# Mutations at an antibody–cupin interface

The target was a cupin from Alphaproteobacteria, and its site posed a mixed chemical problem. Charged side chains lay among aromatic rings and exposed loop backbone, so a binder had to cover oily surface while compensating polar groups for the water they lost.

Target sequence: MARVYQREDWARHPTRQSGEWEGGEANVTVILHDSVDAGAGPRLHTHPYPETFIIEAGRAVFTVGDEELEAGPGQILVVPANTPHKFRTLGPMKSIHIHANPKFDTRWLE

Starting antibody Fv: VH: QVQLVQSGAEVKKPGASVKVSCKAFGYTFTDLPIHWVRQAPGQGLEWVGWINPKTGTTNYAQKFQGRVTMTRDTSISTAYMELSRLRSDDTAVYYCARDDLKLGAFDIWGQGTMVTVSS VL: DIQMTQSPSSVSASVGDRVTIACRASEGVIYVLNWYQQRPGKAPQLLIYAADNLHSGVPSRFSGSGSGTDFTLTINSLQPEDFATYYCQQAPWYHFTFGGGTKLEIK

Predicted starting complex, target first:
């Protein structure tokens, strides 16, 4: 019925408390992101599904379509399916990224 | 056939600049990014930066920021990398490489250009 | 920047052996991890992209696996032409970084 996934089994990175969990039958895939540097971030890309960013600490500038916007603690940012996006951190940042898909599916634009 | 052909070897003195060219054949030059990667003798691969040939937009590794300039000439399908204020530890083979965005990987590499910086 | 650590730095093996090369990222790169082969005096060539996909023309004795931070390249039934240095590369994050390389020497 319910399934419990222990953090130390999937979200364990030697130098950071970050990780990636492909949820499969849960229909979401989760990234625990923990960055110490400013200017970190992915290259411009899309997904064939929405991606939700939950900012727990720190700030980043997001490029979403033709917009740039800054997001920080207490905010949720949703990127619609097939929308070009990337972000760059403005300092140390802790966030949760939720892909509305059983697995990662990324289409690079840069 | 798809290929990238680079300019010939260069010998430079410290403090000079070098400009390496990378000419694309067999595909639409403006469709895919060109990356530059260098390799010092006996050492590993080091990413220098990339250019979007369509827009001219660039991104450089922090180590090279302020010393490298990447440009292109779309009329002759050629990318350029210029490195200034050369020092002896810039001695390396400099490669250009095409980023196949469907693969997310560098699928075609130039033959490399040896740049030697010596006094 | 994401640090890429390869091990071993070198390996000696015989024709026919199975060789495994490891690559570890300092942060998660999901599955977007590439492998390149560089023969002495030559430019690198793409071997495997996105962790486990063989590039066109690459022999089936090569395979890749892994996700997140830990990845492996495996060569089954090593051949003389496999004498080369192998590099991993993380590709989802700026600024792109390569592992330090693994030199494969044929006994």
């Amino acid at each position: 019925m319910a399934r419990v996934y222990q953090r130390e089994d999937w979200a364990r990175h030697p130098t950071r408390q970050s990780g990636e969990w492909e949820g499969g039958e849960a229909n979401v895939t989760v990234i625990l992101h923990d960055s110490v540097d400013a200017g970190a971030g992915p290259r411009l890309h899309t997904h064939p599904y929405p991606e939700t960013f939950i900012i727990e600490a720190g700030r980043a500038v997001f490029t979403v379509g033709d917009e740039e916007l800054e997001a920080g603690p207490g905010q949720i940012l949703v990127v619609p399916a097939n929308t070009p996006h990337k972000f760059r951190t403005l300092g140390p940042m802790k966030s949760i990224h939720i892909h509305a898909n059983p697995k990662f599916d990324t289409r690079w634009l840069e | 056939q798809v290929q990238l052909v680079q300019s010939g070897a260069e010998v430079k003195k410290p403090g000079a600049s070098v400009k390496v060219s990378c000419k694309a054949f067999g595909y639409t030059f403006t469709d895919l990014p060109i990356h530059w990667v260098r390799q010092a003798p006996g050492q590993g691969l080091e990413w220098v930066g990339w250019i979007n040939p369509k827009t001219g937009t660039t991104n450089y590794a922090q180590k090279f920021q302020g010393r490298v300039t990447m440009t292109r000439d779309t009329s002759i399908s050629t990318a350029y990398m210029e490195l200034s204020r050369l020092r002896s530890d810039d001695t390396a083979v400099y490669y250009c490489a095409r980023d196949d965005l469907k693969l997310g990987a560098f699928d075609i590499w130039g033959q490399g250009t040896m740049v030697t910086v010596s006094s | 920047d994401i640090q890429m650590t390869q091990s071993p730095s070198s390996v000696s093996a015989s024709v026919g052996d199975r060789v495994t090369i490891a690559c570890r990222a300092s942060e998660g790169v999901i599955y977007v991890l590439n492998w390149y082969q560089q023969r002495p005096g030559k430019a690198p060539q793409l071997l495997i992209y996105a962790a486990d996909n063989l590039h066109s023309g690459v022999p089936s004795r090569f395979s890749g696996s892994g996700s997140g931070t830990d990845f492996t390249l495996t060569i089954n039934s090593l051949q003389p032409e496999d004498f080369a240095t192998y590099y991993c590369q993380q590709a989802p994050w700026y600024h792109f970084t390569f592992g330090g390389g693994t030199k494969l020497e044929i006994k």

Nothing was measured here: every structure and every effect on binding was predicted by a model. H: and L: mark the antibody's heavy and light chains, each numbered sequentially, and residues without a prefix belong to the target. Each mutant was made from, and compared with, the best design so far, called the incumbent.

## 1. H:Gly104Pro

H:Gly104, in CDR-H3, hydrogen-bonded to Arg43 through its backbone. Upon mutation to proline, the complex was predicted to form far more readily, and this mutant became the incumbent.

Proline gave up that bond and rested against Arg43 and Trp108, while L:Val32 lost contact with Trp108. The ring probably helped by stiffening the loop and supplying nonpolar surface.

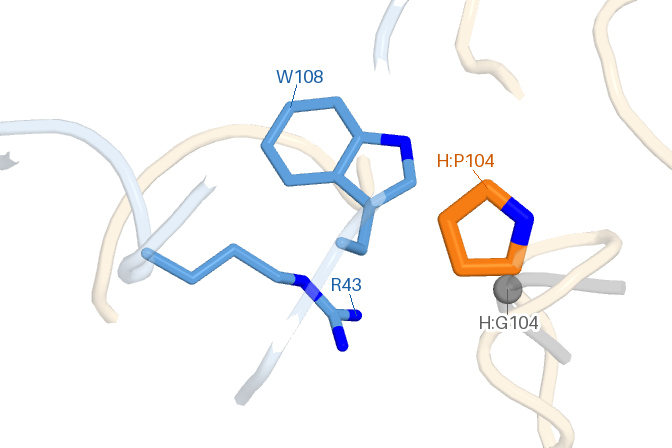
H:Gly104Pro beside Arg43 and Trp108, with the old residue gray, the new one orange and the target blue. Dashes in these pictures mark polar contacts in a single prediction; the text counts only contacts that most of the models share.

## 2. L:Pro92Tyr, L:Tyr94Glu and L:Phe96Leu

In CDR-L3, L:Pro92 touched Trp108 and bonded backbone to backbone with Arg43. L:Tyr94 bonded likewise with Gly41, touched Pro42 and Arg43, and hydrogen-bonded to Glu110. L:Phe96 lay against Arg43. The predicted result for binding was a gain over the incumbent, and all three mutations were carried forward.

The backbone bonds survived. L:Tyr92 added contact with Pro42, L:Leu96 stayed against Arg43, and L:Glu94 formed salt bridges with Lys86 and Arg88, although it sat near the like-charged Glu110. H:Pro104 lost its Arg43 contact, and light-chain backbone bonds to Asp37 and Glu20 disappeared. The new charge pairs may have outweighed these costs, but no mutation was tested alone.

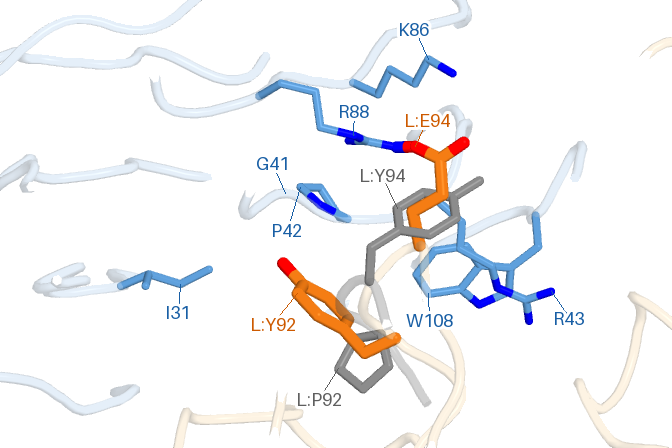
L:Tyr94Glu and L:Pro92Tyr with Gly41, Pro42, Arg43, Lys86, Arg88 and Trp108.

## 3. H:Leu101Ile

H:Leu101, in CDR-H3, lay across Trp108, Leu109 and Glu110. What isoleucine did was sharply reduce predicted binding, so the incumbent stayed.

Only the Leu109 contact remained. Isoleucine matches leucine in size but branches nearer the backbone, so shape probably mattered as well as hydrophobicity.

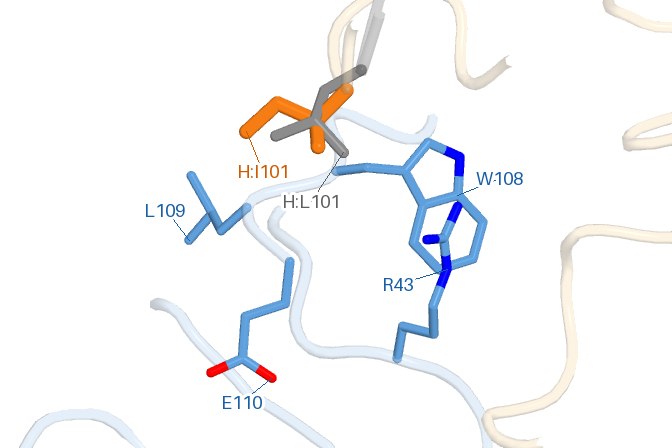
H:Leu101Ile with Trp108, Leu109 and Glu110.

## 4. H:Pro104Arg, L:Tyr92Gln and L:Glu94His

H:Pro104 and L:Tyr92 both touched Trp108, while L:Glu94 paired with Lys86 and Arg88. Carrying these mutations, the antibody was expected to bind far more weakly than the incumbent.

The model could not place it reliably, leaving its contacts unknown. Removing an acid and adding a base plausibly suited this positively charged region poorly.

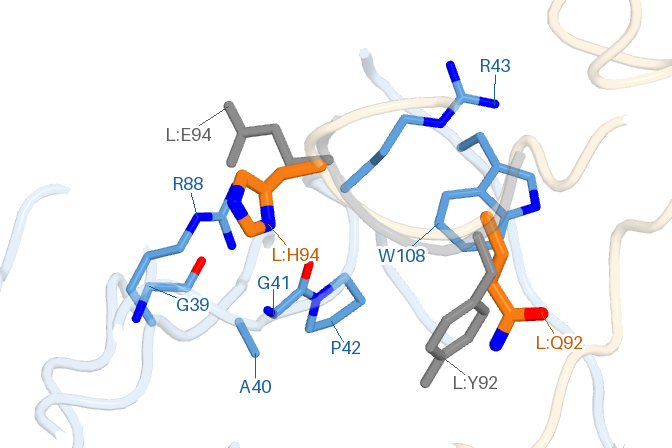
L:Glu94His and L:Tyr92Gln laid onto the incumbent's pose, near Pro42, Arg43, Arg88 and Trp108.

## 5. H:Asp99Ser and L:Tyr92Trp

H:Asp99, in CDR-H3, formed a salt bridge with Arg43, and L:Tyr92 touched Pro42 and Trp108. The thing to know about this pair was that it greatly weakened the modelled interaction.

No dependable arrangement emerged. Either the missing countercharge for Arg43 or the bulkier ring could have been responsible.

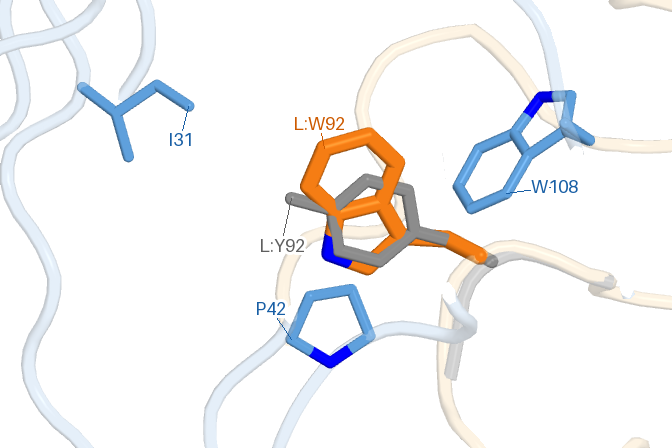
L:Tyr92Trp with Ile31, Pro42 and Trp108.

## 6. H:Leu101Tyr, H:Pro104Ser and L:Glu27Ser

H:Leu101 covered Trp108 through Glu110, H:Pro104 touched Trp108, and L:Glu27 in CDR-L1 touched Ser35. Upon these mutations, the complex was predicted to form far less readily.

Its geometry was uncertain. Altering both CDR-H3 neighbours of Trp108 may have spoiled their nonpolar fit.

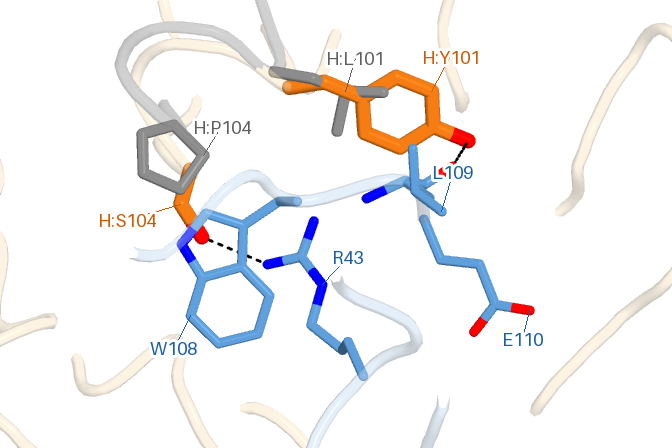
H:Leu101Tyr and H:Pro104Ser with Arg43, Trp108, Leu109 and Glu110.

## 7. H:His35Asp and L:Ile30Arg

H:His35, in CDR-H1, only grazed Arg43, whereas L:Ile30, in CDR-L1, nestled against Glu20, Ile31 and Phe104. The computed result for binding was a large loss relative to the incumbent.

The antibody shifted on the target. H:Asp35 found no lasting partner, and L:Arg30 kept Glu20 and Phe104 but lost Ile31. A charge may have been unwelcome in that partly oily spot, though the aspartate could also have hurt.

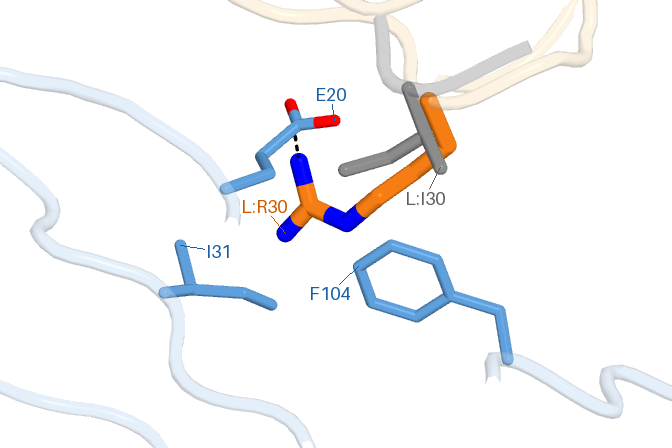
L:Ile30Arg with Glu20, Ile31 and Phe104.

## 8. H:Trp50His, H:Pro104Asp and L:Ile30Trp

H:Trp50, in CDR-H2, touched Glu110, H:Pro104 touched Trp108, and L:Ile30 met Glu20, Ile31 and Phe104. What these mutations did was cut predicted binding severely.

The model settled on no trustworthy placement. An acid beside Trp108 and crowding near Ile31 were both possible causes.

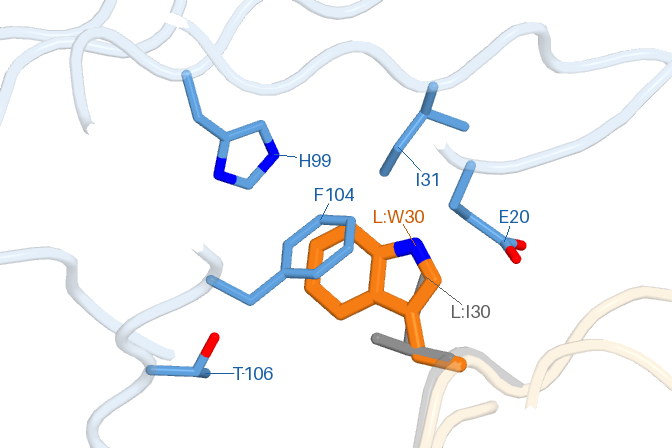
L:Ile30Trp laid onto the incumbent's pose, near Glu20, Ile31 and Phe104.

## 9. L:Ala91Gly

L:Ala91, in CDR-L3, made a backbone hydrogen bond to Arg43. Carrying glycine, the antibody was predicted to be a weaker binder than the incumbent.

The bond persisted, but L:Trp93 lost contact with Pro42. Glycine's extra freedom probably loosened the loop.

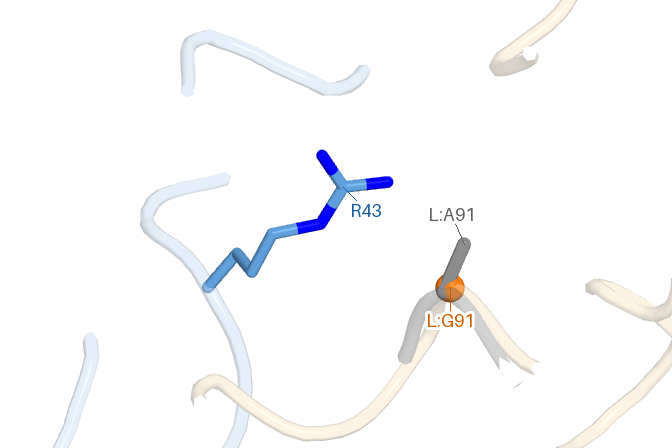
L:Ala91Gly beside Arg43.

## 10. L:Trp93Tyr

L:Trp93, in CDR-L3, lay over His33, Ala40, Gly41 and Pro42. The thing to know about tyrosine here was that it left the predicted interaction about as strong, and the incumbent stayed.

Tyrosine kept Ala40 and Gly41, while L:Glu27 gained a salt bridge with Arg16. Either a smaller aromatic ring sufficed or the new bridge compensated.

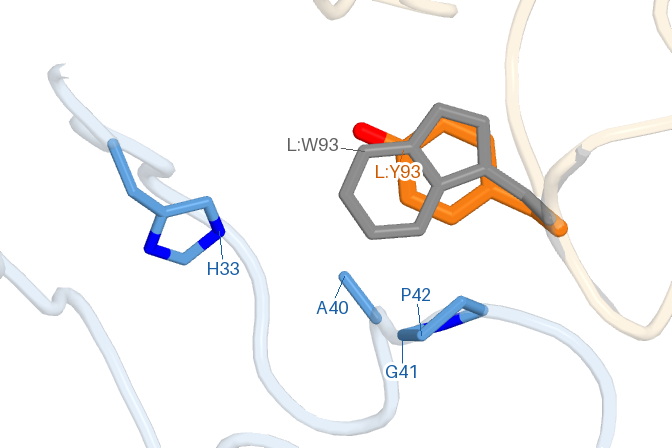
L:Trp93Tyr with His33, Ala40, Gly41 and Pro42.

## 11. L:Glu27Lys, L:Gly28Gln and L:Ala91Tyr

L:Glu27 touched Ser35, neighbouring L:Gly28 brushed His13 and Glu20, and L:Ala91 bonded to Arg43. Upon these mutations, the modelled complex formed far less readily.

L:Lys27 paired with Asp37, and L:Gln28 hydrogen-bonded to Gly19 and Glu20. L:Tyr91 pressed against Arg43 and Trp108 without the backbone bond, and L:Glu94 lost its Lys86 bridge. Gains in CDR-L1 apparently could not repay a disturbed CDR-L3.

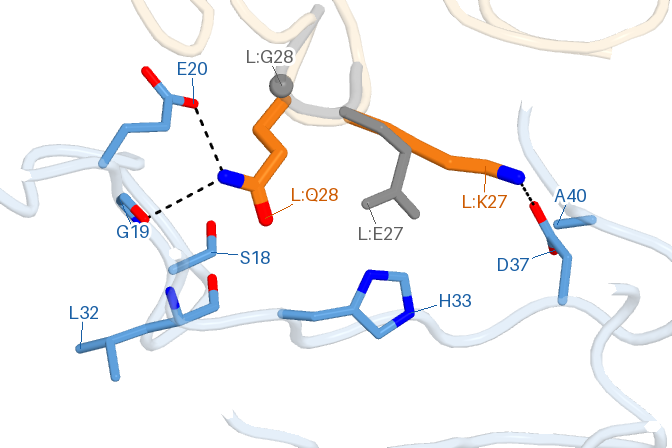
L:Gly28Gln and L:Glu27Lys with Gly19, Glu20 and Asp37.

## 12. H:Pro104Ala

H:Pro104 rested against Trp108. With alanine there, the predicted result for binding was a loss relative to the incumbent.

Alanine still reached Trp108, although L:Trp93 lost Pro42. This suggested that proline contributed loop shape as well as contact.

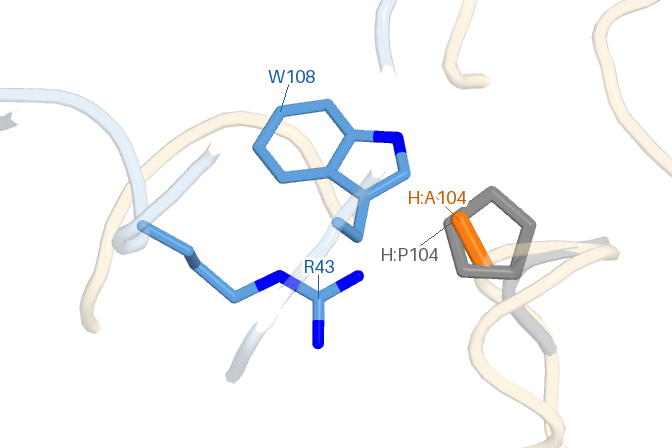
H:Pro104Ala with Arg43 and Trp108.

## 13. H:Pro104Ile, L:Ile30Arg and L:Trp93Asn

H:Pro104 touched Trp108, L:Ile30 the Phe104 patch, and L:Trp93 both His33 and the loop around Gly41. What this combination did was greatly reduce computed binding.

The prediction was too uncertain to yield contacts. Disturbing separate nonpolar patches at once probably left too little to position the antibody.

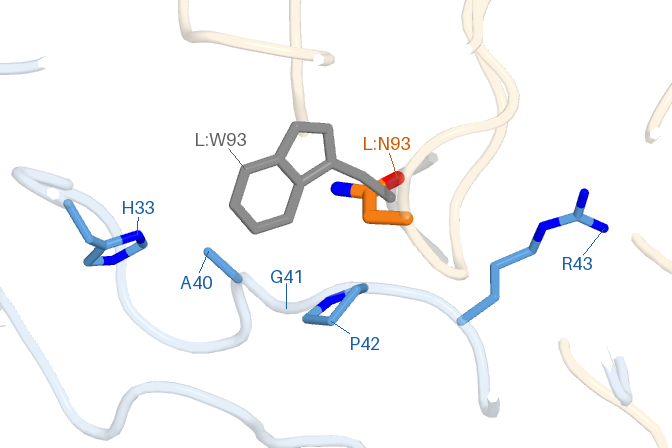
L:Trp93Asn laid onto the incumbent's pose, near His33, Ala40, Gly41 and Pro42.

## 14. L:Gly28Ala and L:Leu96Ile

L:Gly28 skimmed His13 and Glu20, and L:Leu96 lay against Arg43. Carrying both mutations, the antibody was expected to be a far weaker binder.

L:Ala28 grazed Glu20, L:Ile96 still met Arg43, and new polar links to Arg16 and Glu20 appeared elsewhere. The contacts did not explain the loss.

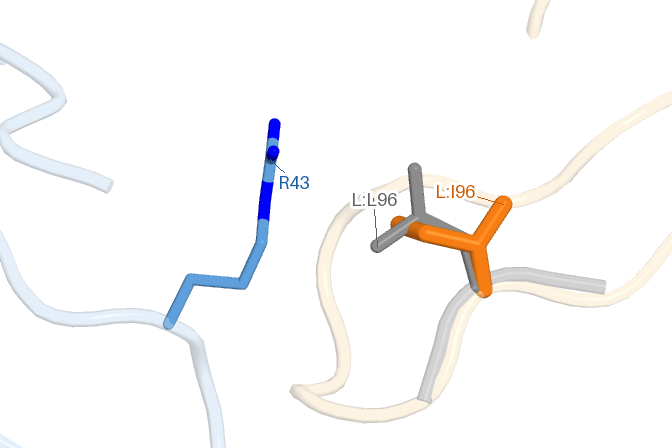
L:Leu96Ile beside Arg43.

## 15. H:Thr57Lys and L:Gly28Leu

H:Thr57, in CDR-H2, had no consistent target contact, and L:Gly28 scarcely reached His13 and Glu20. The thing to know about this pair was that it strengthened the predicted interaction, making this mutant the incumbent.

H:Lys57 formed a salt bridge with Glu110, despite lying near Lys86, and L:Leu28 settled against Ser18 and Gly19. The light chain also gained contacts with His13 and Glu20, while L:Trp93 lost His33. Both mutations plausibly put underused positions to work, but their shares were not separated.

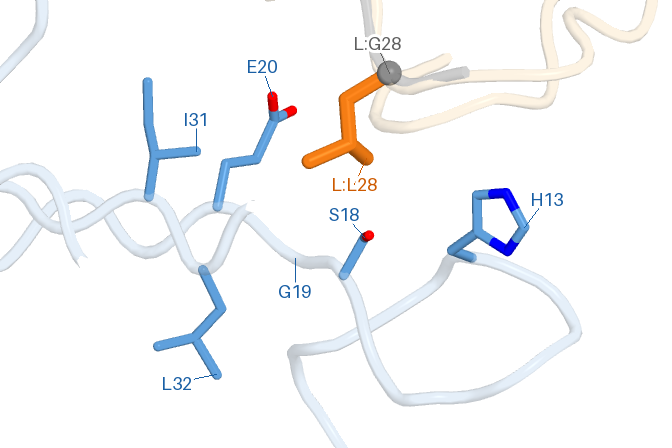
L:Gly28Leu with His13, Ser18, Gly19 and Glu20.

## 16. H:Leu101Asn

H:Leu101 still spanned Trp108, Leu109 and Glu110. Upon mutation to asparagine, the complex was predicted to form far less readily.

Asparagine made only glancing contact with those residues. It branches where leucine does, but its polar amide was probably a poor substitute for hydrocarbon.

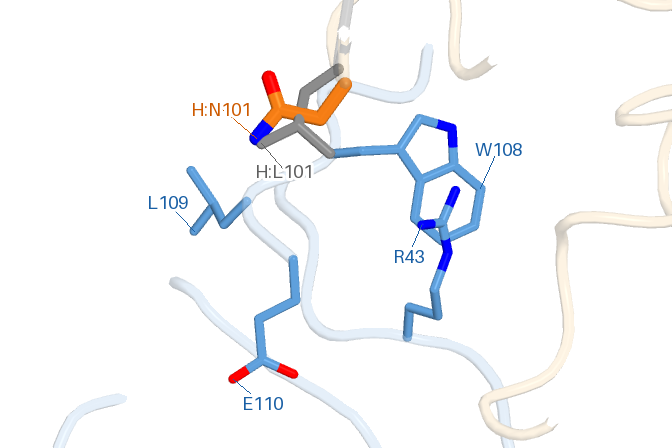
H:Leu101Asn with Trp108, Leu109 and Glu110.

## 17. H:Leu101Val, L:Tyr31Leu and L:Trp93Ser

H:Leu101 covered Trp108 through Glu110, L:Tyr31 in CDR-L1 touched Glu20 and Phe104, and L:Trp93 covered Ala40 through Pro42. The computed result for binding was a large loss.

Valine retained only Glu110, the other replacements hardly reached the target, and L:Glu94 lost its backbone bond with Gly41. The smaller side chains probably left gaps.

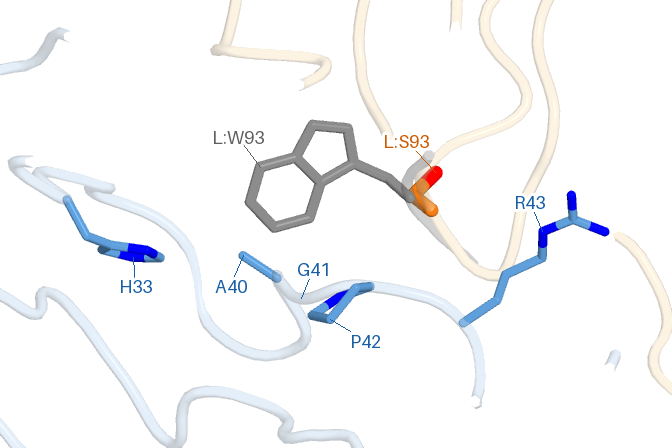
L:Trp93Ser with Ala40, Gly41, Pro42 and Arg43.

## 18. L:Leu28Ser, L:Ala91Trp and L:Trp93Asp

L:Leu28 touched Ser18 and Gly19, L:Ala91 bonded to Arg43, and L:Trp93 covered Ala40 through Pro42. What these mutations did was reduce predicted binding steeply.

L:Ser28 hydrogen-bonded to Glu20 and L:Trp91 kept the Arg43 bond, but L:Asp93 only brushed Gly41 and Arg43. L:Glu94 again lost its Gly41 bond, suggesting that an aromatic neighbour helped hold it in place.

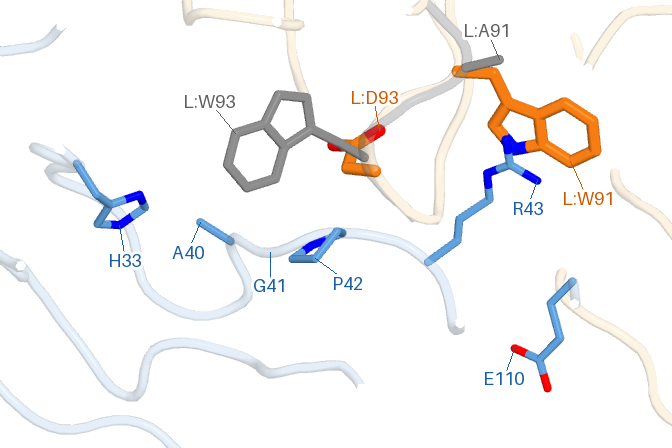
L:Trp93Asp and L:Ala91Trp with Ala40, Gly41, Pro42 and Arg43.

## What the predictions favored

Mutant 15 was the best design, predicted to bind far better than the start. It carried H:Thr57Lys, H:Gly104Pro, L:Gly28Leu, L:Pro92Tyr, L:Tyr94Glu and L:Phe96Leu.

Final sequence: VH: QVQLVQSGAEVKKPGASVKVSCKAFGYTFTDLPIHWVRQAPGQGLEWVGWINPKTGKTNYAQKFQGRVTMTRDTSISTAYMELSRLRSDDTAVYYCARDDLKLPAFDIWGQGTMVTVSS VL: DIQMTQSPSSVSASVGDRVTIACRASELVIYVLNWYQQRPGKAPQLLIYAADNLHSGVPSRFSGSGSGTDFTLTINSLQPEDFATYYCQQAYWEHLTFGGGTKLEIK

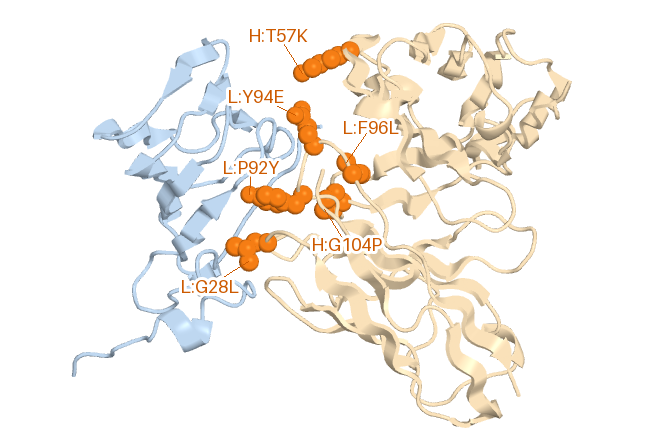
The final complex, with the target pale blue, the binder pale orange and side chains that differ from the start as orange spheres.

The predictions favored surrounding Arg43 with an acid at H:Asp99, backbone bonds from L:Ala91 and L:Tyr92, and contact from L:Leu96. Beside Trp108, they favored the rigid ring of H:Pro104 and the nonpolar shape of H:Leu101, the preferences best supported by single mutations. The Gly41 loop accepted either L:Trp93 or tyrosine in its place.

Combined mutations gave less direct support for matching charges, L:Glu94 with Lys86 and H:Lys57 with Glu110, and for hydrophobic or aromatic cover from L:Leu28, L:Ile30 and L:Tyr31.

The predictions argued against replacing H:Leu101 with a polar or beta-branched residue, and against extra flexibility at H:Pro104 or L:Ala91. More tentatively, they disfavored a charge in place of L:Ile30, a bulky ring in place of L:Ala91, and a small polar residue in place of L:Trp93.